Fitting a helical minibinder to an RNA polymerase sigma factor

A protein surface that mixes hydrocarbon with charge poses two problems at once: a partner must cover the nonpolar side chains, yet compensate any polar group that it deprives of water. The site on this target, an RNA polymerase sigma factor, was such a surface, with leucines and isoleucines lying among arginines and serines.

The target sequence was: MRDMMLAAIPRLRAFAISLCGNVDRADDLVQETLLRALAHMDAFRPGSMIAWLITILRNVFLTEWRKQRWEIPDADGSHAAKLASPPAQTGGLEFGQLLEALARLPLDQREPLILVSVSGLSYQQAAKICECAVGTVKSRVHRGRVRLAELLSIESGE

The starting design, a 66-residue minibinder, was: SMEDDASKVDLGQKLYFLYLQYEISGDREYLREIARIVREEPNEDIKRFLEDVYRDIMRLVREAEQ

In silico complex, binder last:
Amino acid sequence: MRDMMLAAIPRLRAFAISLCGNVDRADDLVQETLLRALAHMDAFRPGSMIAWLITILRNVFLTEWRKQRWEIPDADGSHAAKLASPPAQTGGLEFGQLLEALARLPLDQREPLILVSVSGLSYQQAAKICECAVGTVKSRVHRGRVRLAELLSIESGE
Amino acid sequence: SMEDDASKVDLGQKLYFLYLQYEISGDREYLREIARIVREEPNEDIKRFLEDVYRDIMRLVREAEQ
């Protein structure tokens, strides 16, 4: 249903941006995902539209990521150059800093973290998508949050 | 409309990223910014959409607290 897909787009896009670290590439992934979803509407199962769309997007991303491992990554240096923001003193995270830090996370921590924290999936749903045990998802999410805070120089729990 | 749909996507994505910033930093100011964006949205159709996103985010906040 079109209304269900529209409602899922903000979470799908946030997932894509968090996954690949580049807004233009994320928008391409979202577009490809929606085209595939429309072509396979009969495969949609009752349940979570966002989980289904994320599964499609993840498969597209992983396929491209594997093919590109021998090529120079298309890192966007202009956004990275804006990540040095020395004046912020009180938890003021710039979007670019967050995006660069997410891109530096190992993929096996990045995916479960953003499935739970950005896409709002349950640990059980994330475990199904990542094809691992729920306990593994929980530990990866925890390690991802710790690593992300370190990369962003956030002192949690002072 | 197409303009409304594009705005919903942009603003909804912004709200989820603010939630992630809250989750990493523990700084509740990010949650206040989410509420402010929803409250100050002048377009009622967009605002209703953002209210649904806000409800989802606050459910995530409550689940994280217990």

All structures and outcomes described here were computed, not measured. At each step a script edited the reference, meaning the best binder so far, and only improvements were carried forward.

The first step, Y16W/F49S, enlarged an aromatic ring in the binder's first helix and removed one from its third. The starting design had no reliably modelled placement on the target, so neither old residue had assignable contacts. Predicted binding with Y16W/F49S held. The variant could not be placed either, and the reference stayed.

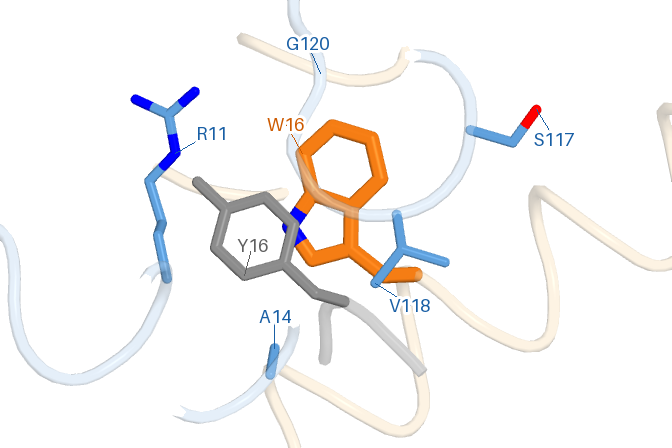
Y16W is shown with the old side chain in gray, the new one in orange, and target Arg11, Ala14 and Val118 in blue. In every panel, a dashed line is a polar contact in that particular model; the discussion ignores those that don't recur across predictions.

Q13T/L60F also began from the unplaced starting design. The variant was expected to bind the target far more tightly, and became the reference. Thr13 hydrogen-bonded to target Arg13 and lay against Arg13 and Ala14, while Phe60 rested on target Gly120. A compact polar residue may suit the close approach to the target helix, and a flat ring the backbone exposed at a glycine, but neither edit was tested alone.

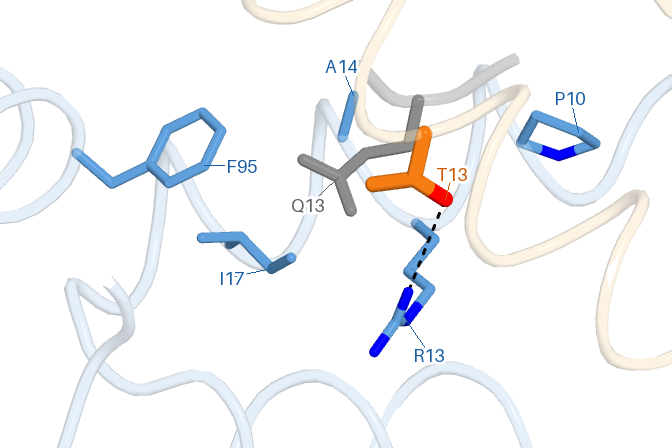
Q13T is shown with target Pro10, Arg13 and Ala14.

L20F replaced a first-helix leucine that touched target Leu98 and Val118. For this binder, the edit helped predicted binding and was kept. Phe20 retained both partners and also reached target Leu102 and Ser117, which suggested that the larger ring filled a mostly nonpolar hollow more completely.

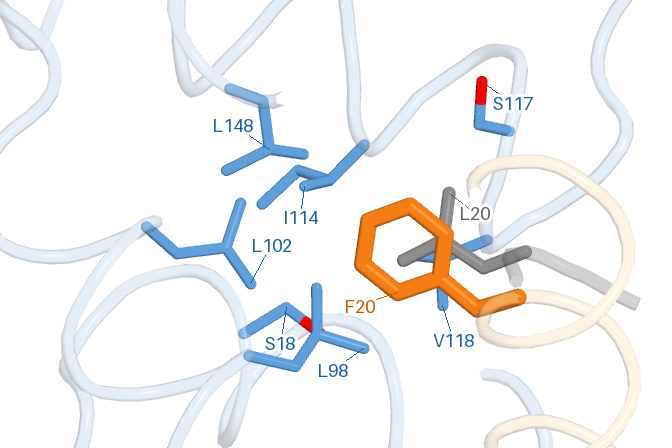
L20F is shown with target Leu98, Leu102, Ser117 and Val118.

F17L/Y30V altered Phe17, which lay against target Ala14, Ile17, Phe95 and Leu99, and second-helix Tyr30, which hydrogen-bonded to the target backbone at Thr90 and Leu93. Modelled binding with the pair stayed about level, and it was not adopted. Leu17 gave up target Leu99, and Val30 made no lasting contact. The hydrogen bonds may have offered little advantage over bonds to water.

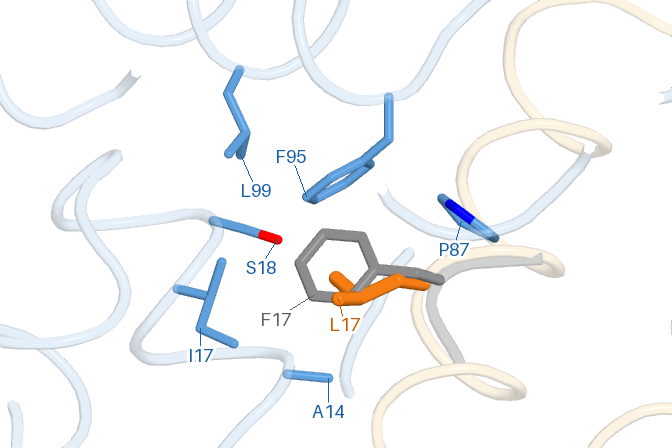
F17L is shown with target Ala14, Ile17, Phe95 and Leu99.

G12A/E33Y changed first-helix Gly12, which grazed target Pro10, and second-helix Glu33, which had no regular target partner. The variant was predicted to bind far less tightly than the reference, and could no longer be placed with confidence. An added methyl group might have crowded target Pro10, although the new tyrosine could also have been responsible.

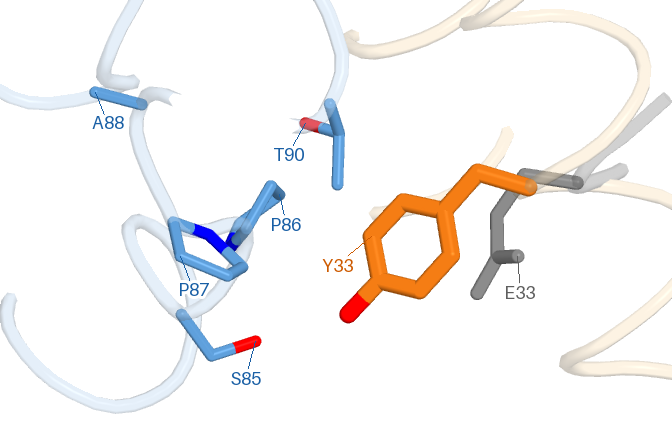
E33Y is shown with target Pro86, Pro87 and Ala88.

In Y16D/D27L, the old Tyr16 covered target Pro10 and Arg11, while Asp27, in a binder loop, brushed target Gly91. The pair severely hindered computed binding, and no dependable complex emerged. Aspartate can pair with arginine, but it cannot cover a proline as an aromatic ring does. That was a plausible cause, though not separable from the loop edit.

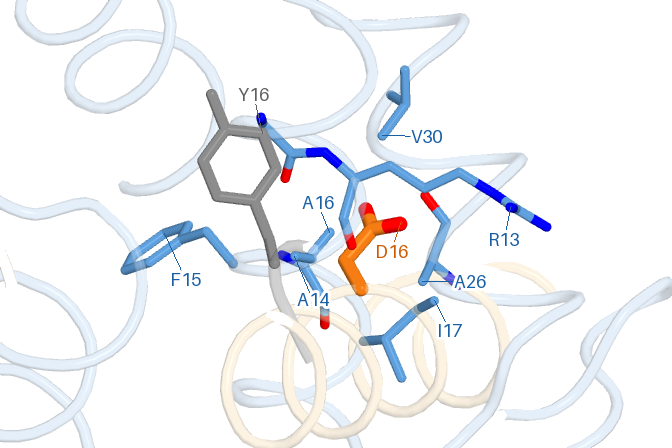
Y16D is shown with the variant laid onto the earlier design's pose, alongside target Arg13, Ala14 and Ile17.

D27N removed the charge from that same loop residue beside target Gly91. Binding with D27N was predicted to hold, and the reference stood. Asn27 made no persistent contact, so the charge at this edge seemed dispensable.

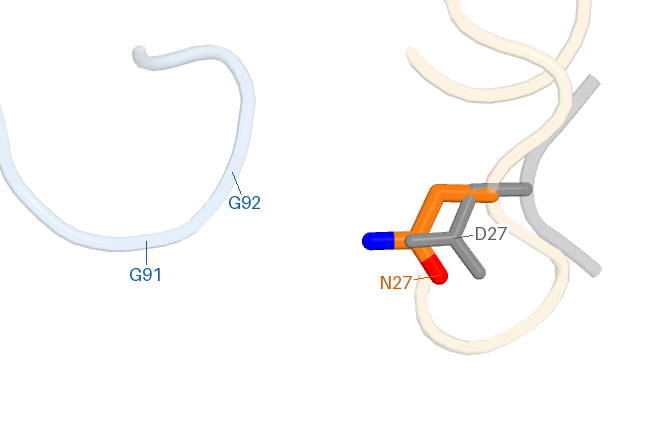
D27N is shown with target Gly91 and Gly92.

V9A/F17I trimmed two first-helix residues: Val9, which touched target Ile9, and Phe17, on the nonpolar patch around target Phe95. The variant was expected to bind about as well as the reference and was set aside. Ala9 only skimmed the target, Ile17 kept just target Phe95, and binder Asp5 and Phe49 lost target Leu6. Phe20 gained target Ser18 and Leu113, perhaps in compensation.

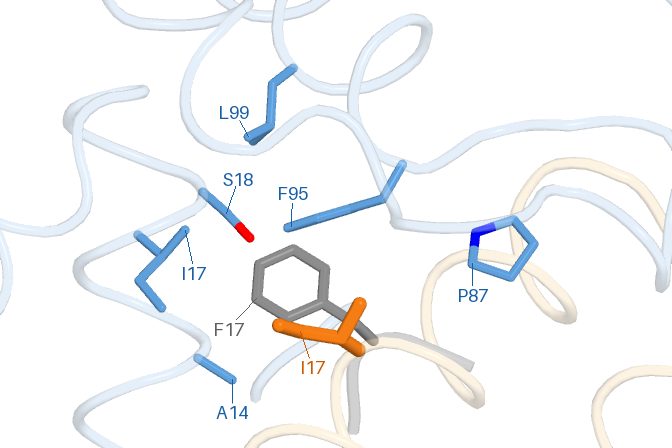
F17I is shown with target Ala14, Ile17 and Phe95.

F17L/Y30D revisited Phe17 on that patch and Tyr30 at the target's loop backbone. The pair was binding-neutral in the prediction and was not retained. Leu17 again kept its partners except target Leu99, Asp30 found no steady one, and Phe20 added target Ile114. Alongside Leu17, position 30 thus appeared to accept either hydrocarbon or charge.

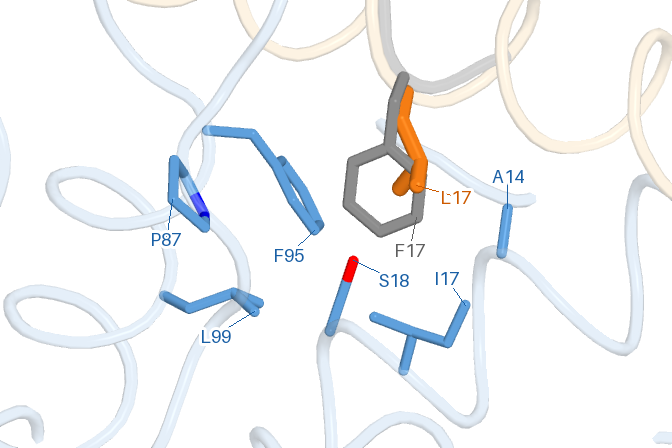
F17L is shown with target Ile17, Phe95 and Leu99.

F20L/Y30L removed both the ring lodged among target Leu98, Leu102, Ser117 and Val118 and the backbone-bonding tyrosine. Predicted binding with these edits worsened sharply. Leu20 reached only target Leu98 and Val118, and Leu30 had no stable contact, although Phe17 gained target Leu98 and Ile24 gained target Ala149. Given the earlier benefit of L20F alone, the underfilled hollow was the likelier cause.

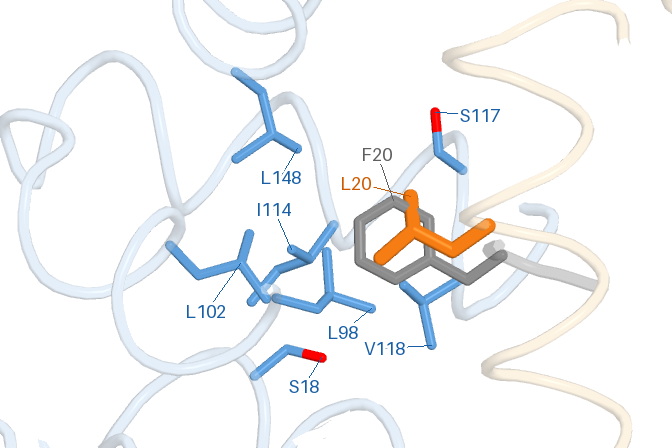
F20L is shown with target Leu98, Leu102 and Val118.

E29S shortened a second-helix glutamate that had no settled contact with the target. The variant was predicted to match the reference, which remained. Ser29 just brushed target Thr90 and Gly91, probably too lightly to matter.

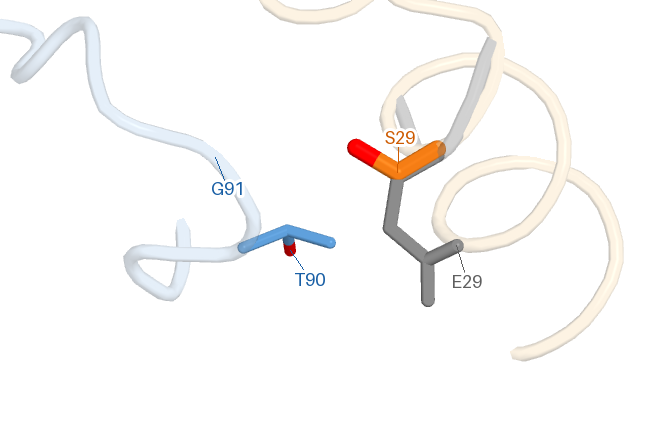
E29S is shown with target Thr90 and Gly91.

Y19S removed a first-helix ring that only grazed target Ser117. The edit was neutral for modelled binding and was not kept. Ser19 had no lasting contact; elsewhere Glu33 gained target Ala88 and Phe60 lost target Arg11. Unlike its neighbour at position 20, this ring apparently contributed little.

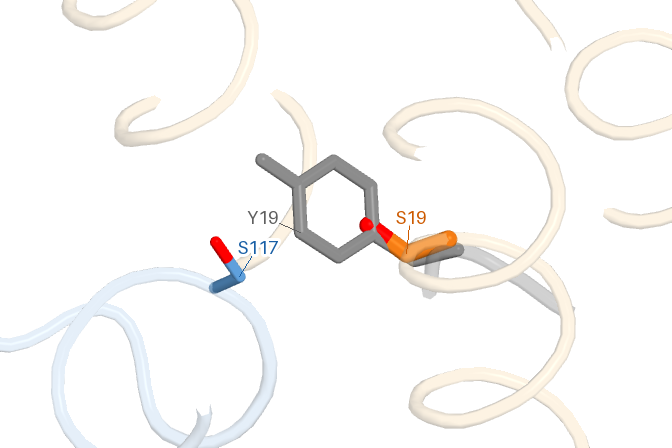
Y19S is shown with target Ser117.

F20Y/Y30L added a hydroxyl to the ring in the hollow by target Leu98, and again removed Tyr30's backbone bonds. Computed binding with the pair fell steeply, and the binder's placement became uncertain. Burying a hydroxyl without a partner would explain this. However, Y30L accompanied both replacements of Phe20, so a cost specific to Leu30 could not be excluded.

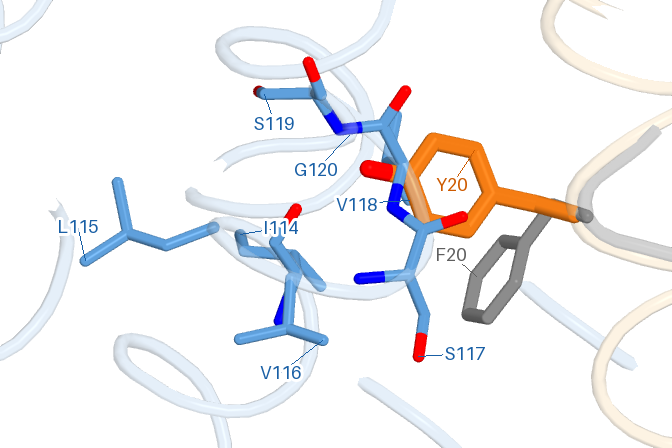
F20Y is shown with the variant laid onto the earlier design's pose, alongside target Ile114, Ser117 and Val118.

F17L/E23D changed Phe17, on the target's Phe95 patch, and first-helix Glu23, which lay against target Ser117, hydrogen-bonded to it and formed a salt bridge with target Arg145. The variant was expected to bind more tightly, and became the reference. Leu17 touched target Ala14, Ile17 and Phe95, and Asp23 preserved both polar bonds. Binder Phe20, Gln21 and Ile24 gained target Ser18, Phe95 and Leu98, respectively. The smaller side chains may have let the helix settle closer. F17L had previously appeared only with Tyr30 edits, which could have masked a benefit, so the credit belonged to the pair.

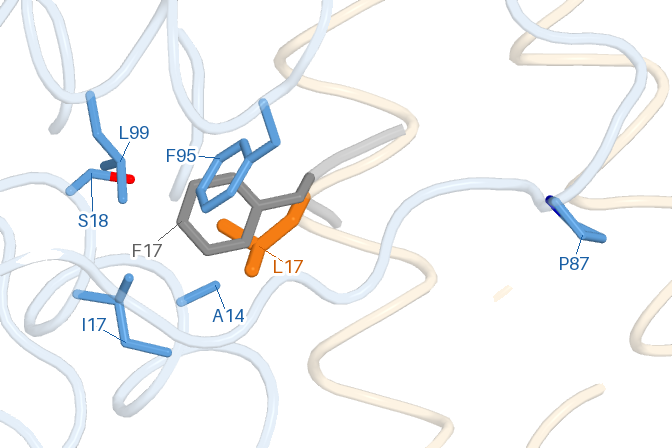
F17L is shown with target Ala14, Ile17, Ser18 and Phe95.

T13D introduced a charge where threonine had hydrogen-bonded to target Arg13 and rested on Arg13 and Ala14. For this binder, the edit greatly hindered predicted binding. Asp13 formed a salt bridge with target Arg13, but Phe20, Ile24 and Phe49 lost target Ser18, Leu93 and Leu6, respectively, despite new contacts at target Ser117 and Arg145. Stripping water from a carboxylate in this tight space probably cost more than the ion pair returned.

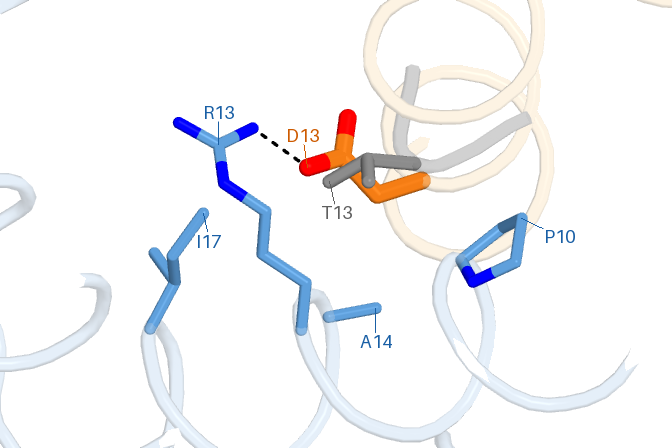
T13D is shown with target Pro10, Arg13 and Ala14.

T13W/F49W enlarged the same threonine and third-helix Phe49, which covered target Leu6, Ala7 and Pro10. Binding with the pair was predicted to worsen greatly. Trp49 kept the same partners. Trp13 spread to target Pro10, Ile17 and Phe95 but lacked the hydrogen bond, while Phe20 lost target Ser18 and Ile24 lost target Leu93. Bulk at either position may have propped the helix away.

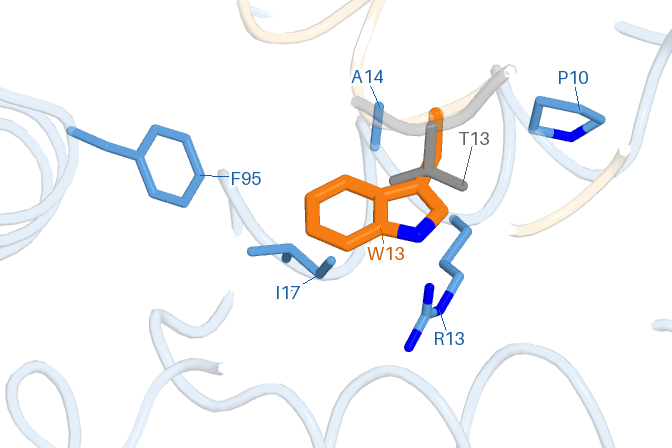
T13W is shown with target Arg13, Ile17 and Phe95.

F60M replaced the third-helix ring lying on target Arg11, Ser119 and Gly120. The variant was expected to bind about as well as the reference, so Phe60 stayed. Met60 touched only target Gly120, suggesting that an aromatic ring was not essential there.

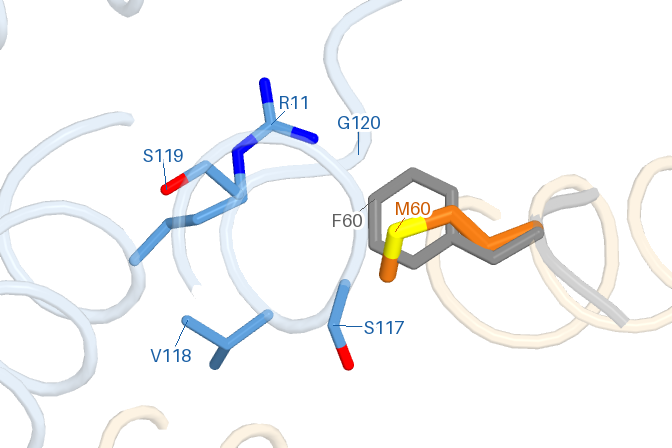
F60M is shown with target Arg11, Ser119 and Gly120.

I24V/E29R shortened first-helix Ile24, which touched target Leu93, Leu98 and Leu148, and reversed the charge of the unengaged Glu29. The pair was computed to be binding-neutral and was not adopted. Val24 kept the same partners, and Arg29 lay against target Thr90 and hydrogen-bonded to its backbone, while Asp23 lost its bond to target Ser117. Gain and loss may have cancelled.

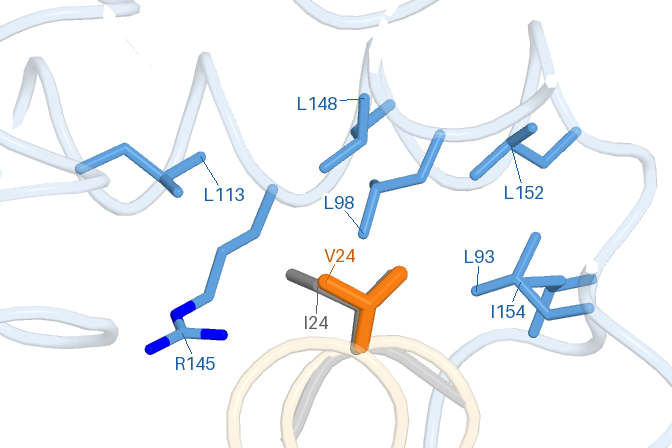
I24V is shown with target Leu93, Leu98 and Leu148.

The best design overall carried Q13T/F17L/L20F/E23D/L60F. It had a confidently modelled interface and was predicted to bind far better than the start.

Its sequence was: SMEDDASKVDLGTKLYLLYFQYDISGDREYLREIARIVREEPNEDIKRFLEDVYRDIMRFVREAEQ

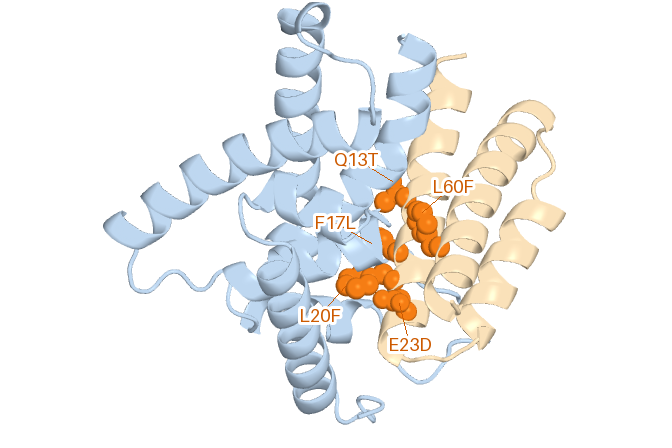
The whole final complex is shown with the target in pale blue, the binder in pale orange, and side chains that differ from the start as orange spheres.

The predictions favored a binder whose first helix carried most of the interface: a small, uncharged hydrogen-bonding residue at position 13 against target Arg13, a nonpolar residue at 17 beside target Phe95, and phenylalanine at 20 among target Leu98, Leu102 and Val118. Tyr16 covered target Pro10 and Arg11, and a branched aliphatic residue at 24 met the target's leucines. Around this core, binder Asp10, Asp23 and Asp56 paired with target Arg13, Arg145 and Arg11, respectively, while Phe49 and either phenylalanine or methionine at 60 added packing from the third helix. Binder positions 19, 27 and 29 each tolerated a neutral polar replacement. The predictions disfavored aspartate at 13, even with a salt bridge. On the less certain evidence of paired edits, they also argued against added bulk at 12 or 13, an acid at 16, and leucine or tyrosine at 20.